Mutations in a minibinder against protoporphyrinogen oxidase

The starting design is a 71-residue minibinder that rests two helices against protoporphyrinogen oxidase from Bacillaceae, with a loop before them and a charged tail after. Every effect described here is a calculated assessment of the interface in a predicted structure, and neither structures nor effects are measured.

Target: MKEQLINLTNTEDFAEIYNDLGDVDVCAVAKVLYVSDDYVILANITPNGMYDGFSLMKTETIFQINLDSRYLRKIKKLYITKKQTHMKLELENKNLMEGILDFAYQNKFLILVELLGNANLQGIIKRKEDHILVLSIINQYGEYDGESIFKIEDITSMHIDDEERNCLRLLDFENRE

Starting design: MERPTRSEKLAFLLEKMEELQEKIEAAKKSGTDDRKLRFYIYQLEKGIKRYEELLNNDDDDDDDRYRYRRR

Backbone model:
Amino acid sequence: MKEQLINLTNTEDFAEIYNDLGDVDVCAVAKVLYVSDDYVILANITPNGMYDGFSLMKTETIFQINLDSRYLRKIKKLYITKKQTHMKLELENKNLMEGILDFAYQNKFLILVELLGNANLQGIIKRKEDHILVLSIINQYGEYDGESIFKIEDITSMHIDDEERNCLRLLDFENRE
Amino acid sequence: MERPTRSEKLAFLLEKMEELQEKIEAAKKSGTDDRKLRFYIYQLEKGIKRYEELLNNDDDDDDDRYRYRRR
């Protein structure tokens, strides 16, 4: 799959990405931004053609890629017509994991991380130190729920500023009012 | 057929679980990074859980999902 993913980084094409054995008939629609042996970074789009943030996943989990489907053409048309955009993600000569974490930190995005051991955590990066990430946890009600400290190397996937995280950001804002 | 049937999903999961078991055995023999071994085990657990859900649920055709894939 890696070679096919690399070819996609050179185009503006959307792809259907299948990577979840927990739900084998569901895909993510995305533009492929960066590919390495270990990770892929995607710019995600909702089924309604809206901005859906960014994601990172392990390259080896991708088991199917669909191209140029009627579904993709619909989503691309909606994305363009609705004037949706993704901000440019620059890695600044960093590896993919380091680069995406710095991007999320600098922009104060709410993120969801999946850790090795089946833990899912969401929140805002408080700090990044060497090989450790400190995440200020935001629960499903948009409320601060403490901090989590974990090894960056234990991150297996990540979603950044996607639709659900944007909803939690709105709830967090309302809770502070 | 735009979406795989329940039977096709089960067959696909079995194939992927077998591939993961082979990767797990290879990782054990090579004595490689424990993290990679733990990751494969986690992926296998995911597949097993989904397989059991499909076996035990005739209502697999839930249309609540707003995207799907074709095989």
């Amino acid at each position: 799959m890696k070679e096919q993913l690399i070819n996609l980084t050179n185009t503006e094409d959307f792809a259907e990405i299948y990577n979840d054995l927990g739900d084998v008939d569901v895909c993510a629609v995305a533009k492929v931004l960066y590919v390495s042996d270990d990770y892929v970074i995607l710019a995600n789009i909702t089924p309604n053609g809206m901005y859906d943030g960014f994601s990172l996943m392990k390259t080896e989990t991708i088991f199917q890629i669909n191209l140029d489907s009627r579904y993709l053409r619909k989503i691309k048309k909606l994305y363009i017509t609705k004037k949706q955009t993704h901000m440019k993600l620059e890695l600044e000569n960093k590896n993919l994991m380091e680069g995406i974490l710095d991007f999320a930190y600098q922009n104060k995005f709410l993120i969801l991380v999946e850790l090795l051991g089946n833990a899912n955590l969401q929140g805002i990066i408080k700090r990044k130190e060497d090989h450790i990430l400190v995440l200020s946890i935001i629960n499903q009600y948009g409320e601060y729920d403490g901090e989590s400290i974990f090894k960056i190397e234990d991150i297996t996937s990540m979603h950044i500023d996607d639709e659900e995280r944007n909803c939690l950001r709105l709830l967090d804002f309302e809770n502070r009012e | 057929m735009e979406r795989p049937t329940r039977s096709e999903k089960l067959a696909f999961l079995l194939e992927k679980m077998e591939e993961l078991q082979e990767k797990i055995e290879a990782a054990k023999k090579s004595g490689t990074d424990d993290r990679k071994l733990r990751f494969y085990i986690y992926q296998l657990e995911k597949g097993i859980k989904r397989y059991e859900e499909l076996l035990n649920n005739d209502d697999d055709d839930d249309d609540d999902r707003y995207r799907y894939r074709r095989r």

The binder's first helix sets K9, F12, L13 and K16 against a target loop running from D20 to C27. Its second helix places F39 against target K58, E60, T61 and T156, while Y42 hydrogen bonds to target E114 and N118. The tail reaches target Y71. Each variant is compared with the parent, the best design up to that point, which is initially the starting design.

Changing R to M at position 38 and R to W at position 67 leaves predicted affinity about the same. Binder M38 lies against target L116 as the arginine does, suggesting that this contact needs no charge. In the tail, W67 gives up target Y71 and only grazes target Y18, D25 and C27. Neither mutation is kept.

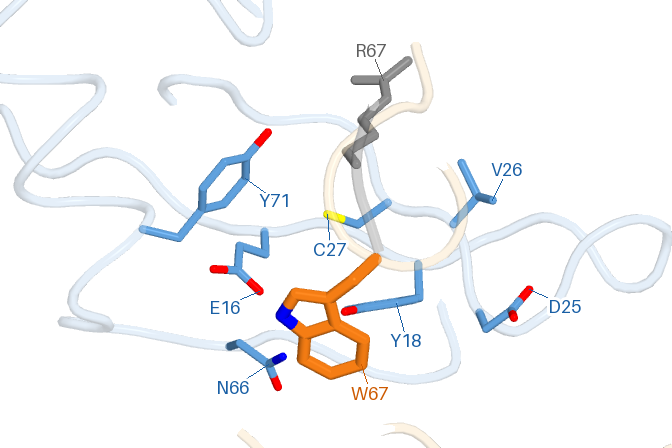
R to W at binder position 67 near target Y18, D25, C27 and Y71, with the old side chain gray, the new one orange and target residues blue. Here and below, any dashes link polar atoms that lie close in one sampled model; only those that persist from model to model count as bonds in the text.

The mutation E to N at position 2 has a neutral predicted effect and is set aside. Neither side chain makes lasting contact with the target from this opening loop.

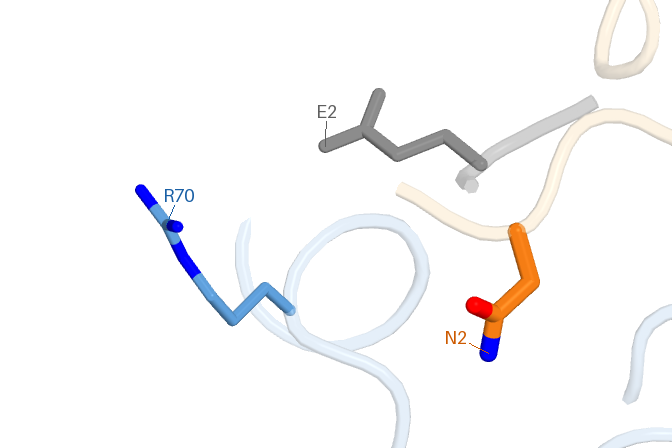
E to N at binder position 2, with target R70.

Together, F to N at position 39 and R to S at position 65 are predicted to diminish binding. Of the target residues around binder F39, the smaller, polar asparagine retains only K58, and binder Y40 loses its hydrogen bond to target E60. S65 drops a faint contact with target V26. Binder R38 gains a salt bridge to target D154, and binder Y42 gains packing, without making up the loss. The missing aromatic ring is the likelier cause, although the mutations are not separated. The parent stays.

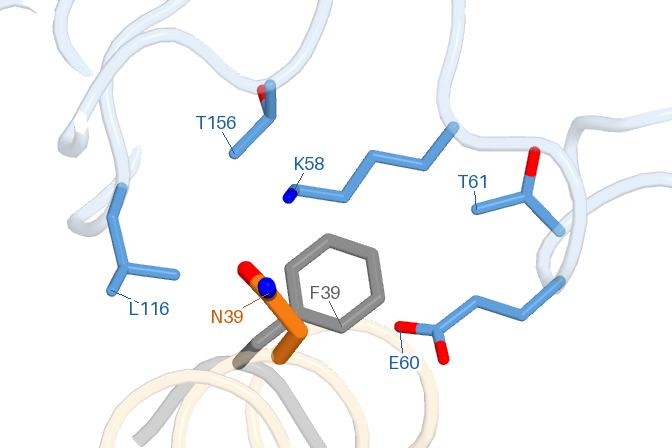
F to N at binder position 39, with target K58, E60, T61, L116 and T156.

With R to I at position 50, predicted affinity is lower. The arginine on the second helix lies against target G22, whereas the variant cannot be placed reliably. A rigid, branched side chain may fit poorly beside this acidic loop, but that is only an inference. The mutation is dropped.

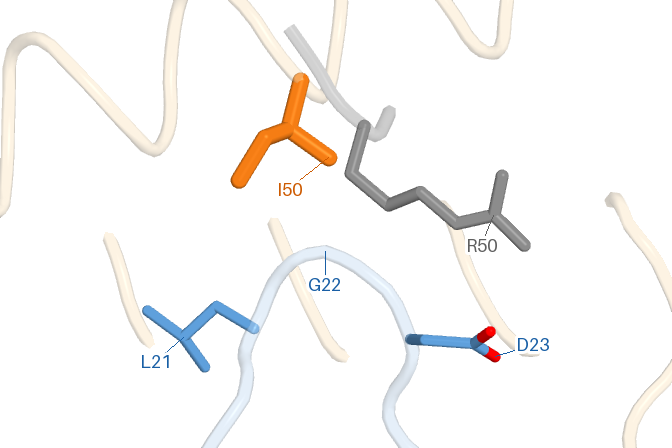
R to I at binder position 50, with target L21, G22 and D23.

Replacing Y with E at position 68 is expected neither to help nor to hurt. The pose shifts, and this tail residue trades a glancing contact with target C27 for an equally light one with target Y71. The parent is unchanged.

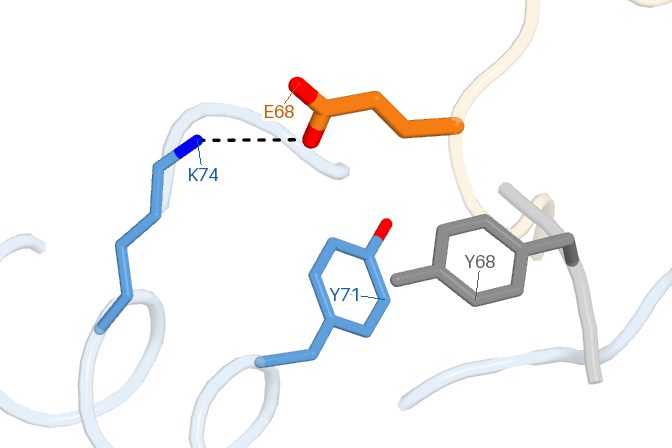
Y to E at binder position 68, with target Y71 and K74 and the old binder laid onto the new pose.

The pair R to E at position 65 and R to I at position 70 makes little difference to predicted binding. Binder E65 no longer brushes target V26, while position 70, previously free, just reaches target D52 and D162. Isoleucine has little to offer those carboxylates, and the pair is not retained.

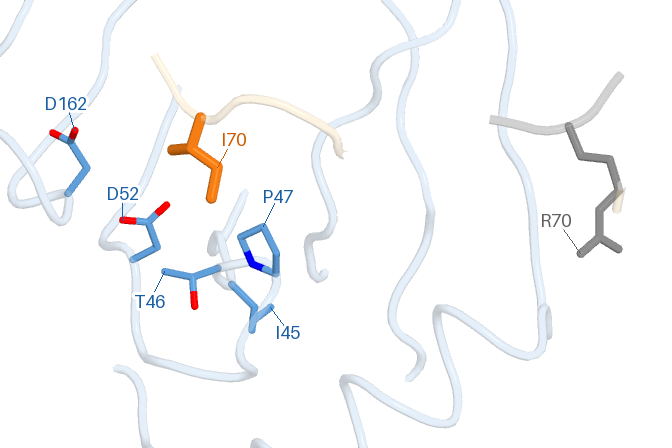
R to I at binder position 70, with target P47, D52 and D162 and the old binder laid onto the new pose.

For F to S at position 12, the predicted effect is strongly negative. The phenylalanine extends from the first helix onto target V24 and F63, and with serine the model finds no dependable placement for the binder. A small polar side chain cannot cover this hydrophobic patch, which suggests that the ring is an anchor. F12 stays.

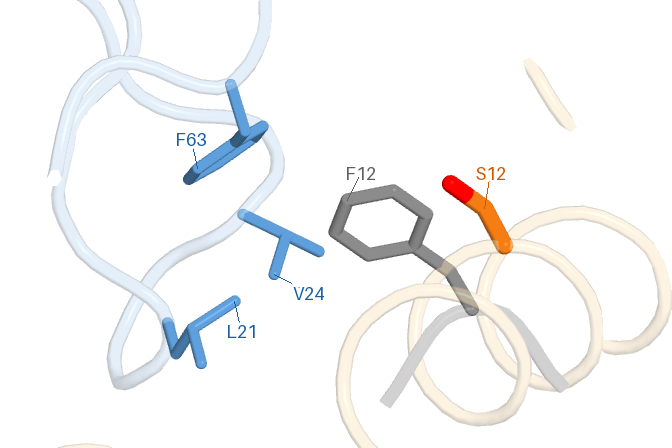
F to S at binder position 12, with target L21, V24 and F63.

Changing L to V at position 13 and L to I at position 20 is expected to hurt. Binder residue 13 still meets target V24, and residue 20 still skims target L21, so the contacts do not explain the result. Both new side chains branch at the beta carbon and may suit the helix less well than leucine. Both are discarded.

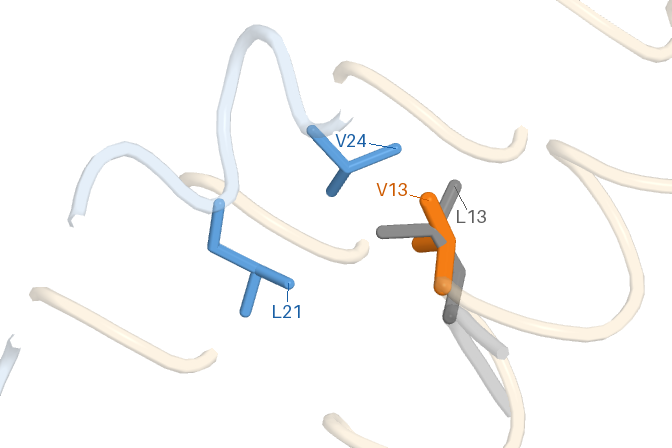
L to V at binder position 13, with target L21 and V24.

Predicted affinity holds level with P to S at position 4 and Y to I at position 68. The pose shifts: binder residue 4 leaves target D25, while I68 settles against target P47 in place of a light touch on C27. Loss and gain may cancel, or both may be minor. The parent remains.

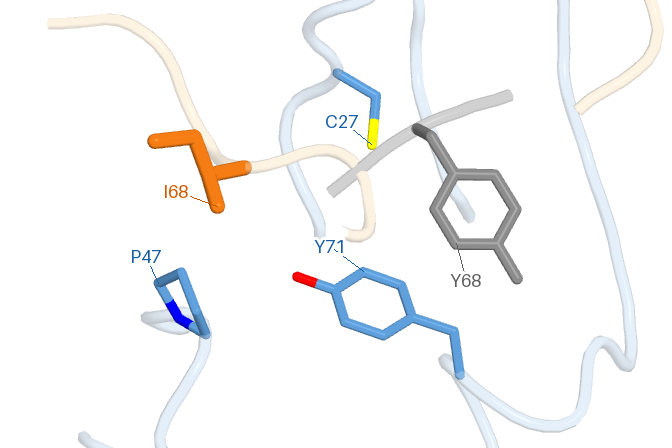
Y to I at binder position 68, with target C27, P47 and Y71 and the old binder laid onto the new pose.

Changing Y to F at position 66 has no appreciable predicted effect. A backbone hydrogen bond with target Y71 gives way to packing against the same residue. The binder's hydroxyl appears dispensable, but the mutation is not adopted.

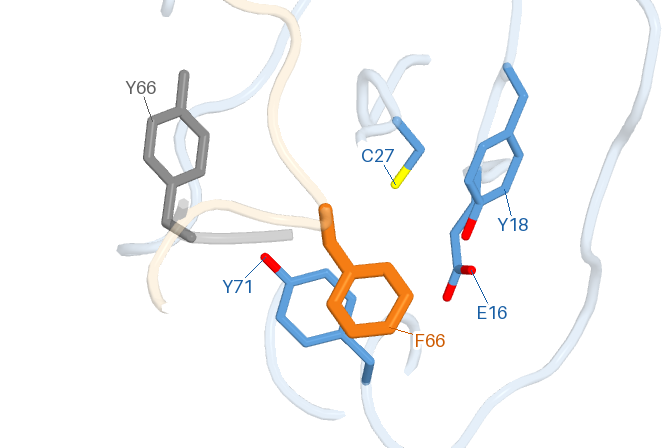
Y to F at binder position 66, with target E16, Y18, C27 and Y71.

Combining G to A at position 47 with Y to P at position 66 is predicted to boost binding. Alanine adds a methyl group that rests on target L21, which glycine hardly reaches, and it generally favors a helix. Proline loses the hydrogen bond to target Y71 and makes no persistent contact, though it may restrain the tail. Elsewhere, binder R3 forms a salt bridge with target D25, binder R67 hydrogen bonds to target Y18, and binder R71 meets target H159. Credit cannot be divided between the mutations, and both enter the new parent.

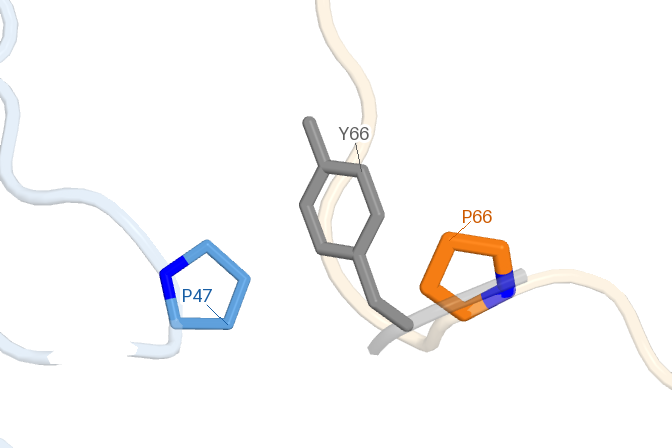
Y to P at binder position 66, with target P47.

With K to R at position 23 and A to E at position 47, predicted affinity is much lower. In the parent, binder K23 is only marginally in touch with target E60, and A47 sits on target L21. The variant has no trustworthy pose. Glutamate plausibly crowds the leucine and brings negative charge near target D20, although the arginine may contribute too. Neither is kept.

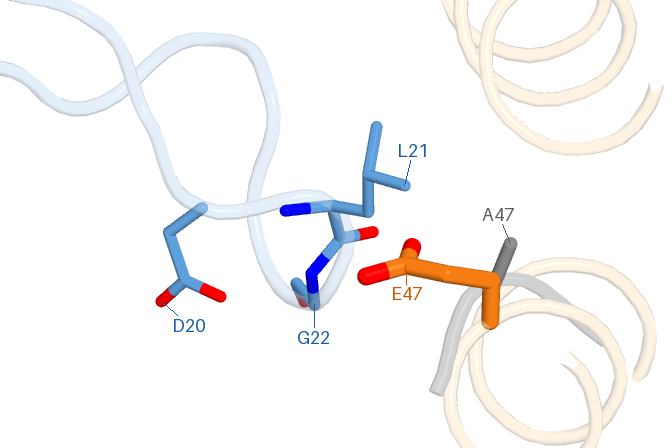
A to E at binder position 47, with target D20, L21 and G22 and the variant laid onto the earlier design's pose.

The predicted effect of R to G at position 50 together with R to E at position 71 is positive. Binder G50 gives up the parent's salt bridge to target D23 and only grazes L21 and G22, while binder E71 leaves target H159. Binder P4 and Y40 also lose their contacts with target D25 and E60, respectively. However, binder F12 and L13 now both reach target L21. Removing bulk at position 50 may let the helices settle onto the loop, which would fit the earlier isoleucine result, but the glycine is not tested alone. This variant becomes the parent.

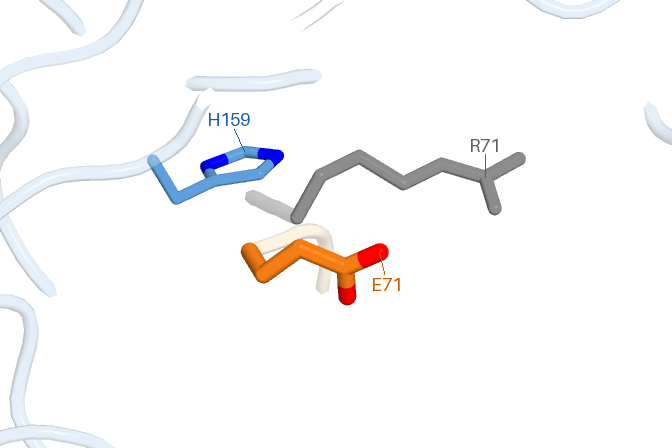
R to E at binder position 71, with target H159 and the old binder laid onto the new pose.

The mutation P to K at position 4 leaves predicted binding essentially unchanged. Lysine hydrogen bonds to target Q64 where proline now has no partner, and binder Y68 gains contact with target T46. An exposed hydrogen bond competes with water and may be worth little. Proline is retained.

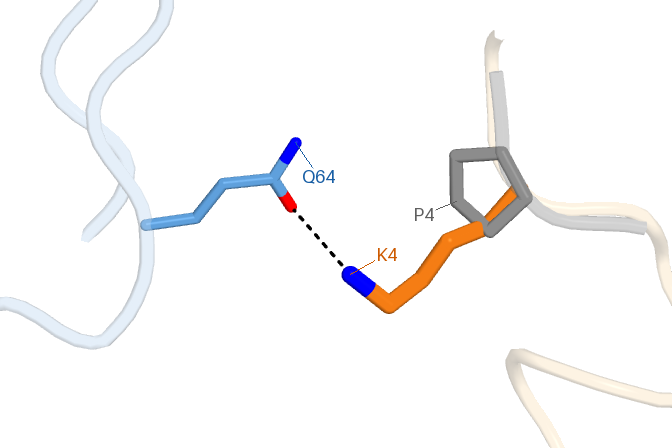
P to K at binder position 4, with target Q64.

For E to L at position 71, the predicted effect is neutral. Unlike the free glutamate, leucine nestles against target L112 and H159, and binder R69 picks up target V26. Pinning a flexible chain end may cost about as much as these contacts return. The parent keeps E71.

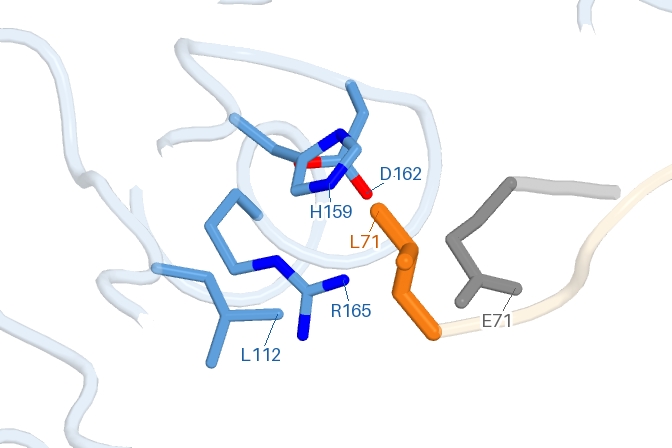
E to L at binder position 71, with target L112, H159, D162 and R165 and the old binder laid onto the new pose.

Changing R to G at position 70 is expected to help. The arginine lies against target V26, and glycine makes no stable contact. Binder R69, however, gains a salt bridge to target D162, despite approaching the like charge of target R165, and binder R3 hydrogen bonds to target Y18. Glycine's flexibility may let the tail present its neighboring arginine better. The mutation is carried forward.

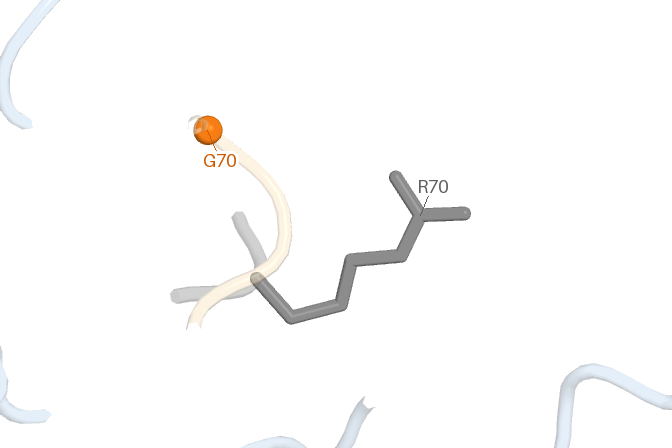
R to G at binder position 70, with no target residue close enough to be drawn.

This variant is the best design overall, with a confidently modelled interface and predicted affinity far higher than at the start. It carries G to A at position 47, R to G at 50, Y to P at 66, R to G at 70 and R to E at 71.

Final design: MERPTRSEKLAFLLEKMEELQEKIEAAKKSGTDDRKLRFYIYQLEKAIKGYEELLNNDDDDDDDRPRYRGE

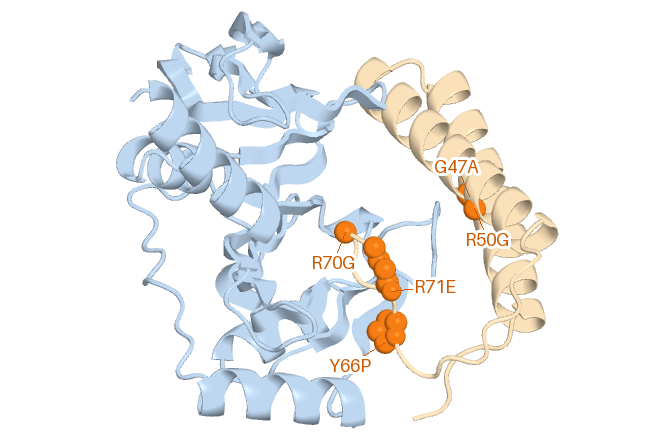
The final complex, with the target pale blue, the binder pale orange and side chains that differ from the start as orange spheres.

The predictions favor a binder that covers target L21, V24 and F63 with hydrophobic side chains: phenylalanine at binder position 12, leucine at 13 and a small alanine at 47. They also favor keeping an aromatic ring at 39, beside target K58, E60 and T61, and little bulk at 50, although the evidence for 13, 39, 47 and glycine at 50 comes from paired mutations. Binder Y42 supplies hydrogen bonds, and binder K9, R35 and K46 pair with acidic target residues, but these positions are untested. In the tail, the predictions favor glycine at 70, with binder R67 meeting target D23 and binder R69 meeting target D52 and D162. They argue against serine at 12 and isoleucine at 50 and, less directly, against asparagine at 39, glutamate at 47 and beta-branched replacements in the first helix. Extra contacts at binder positions 4 and 71 bring no predicted gain on their own.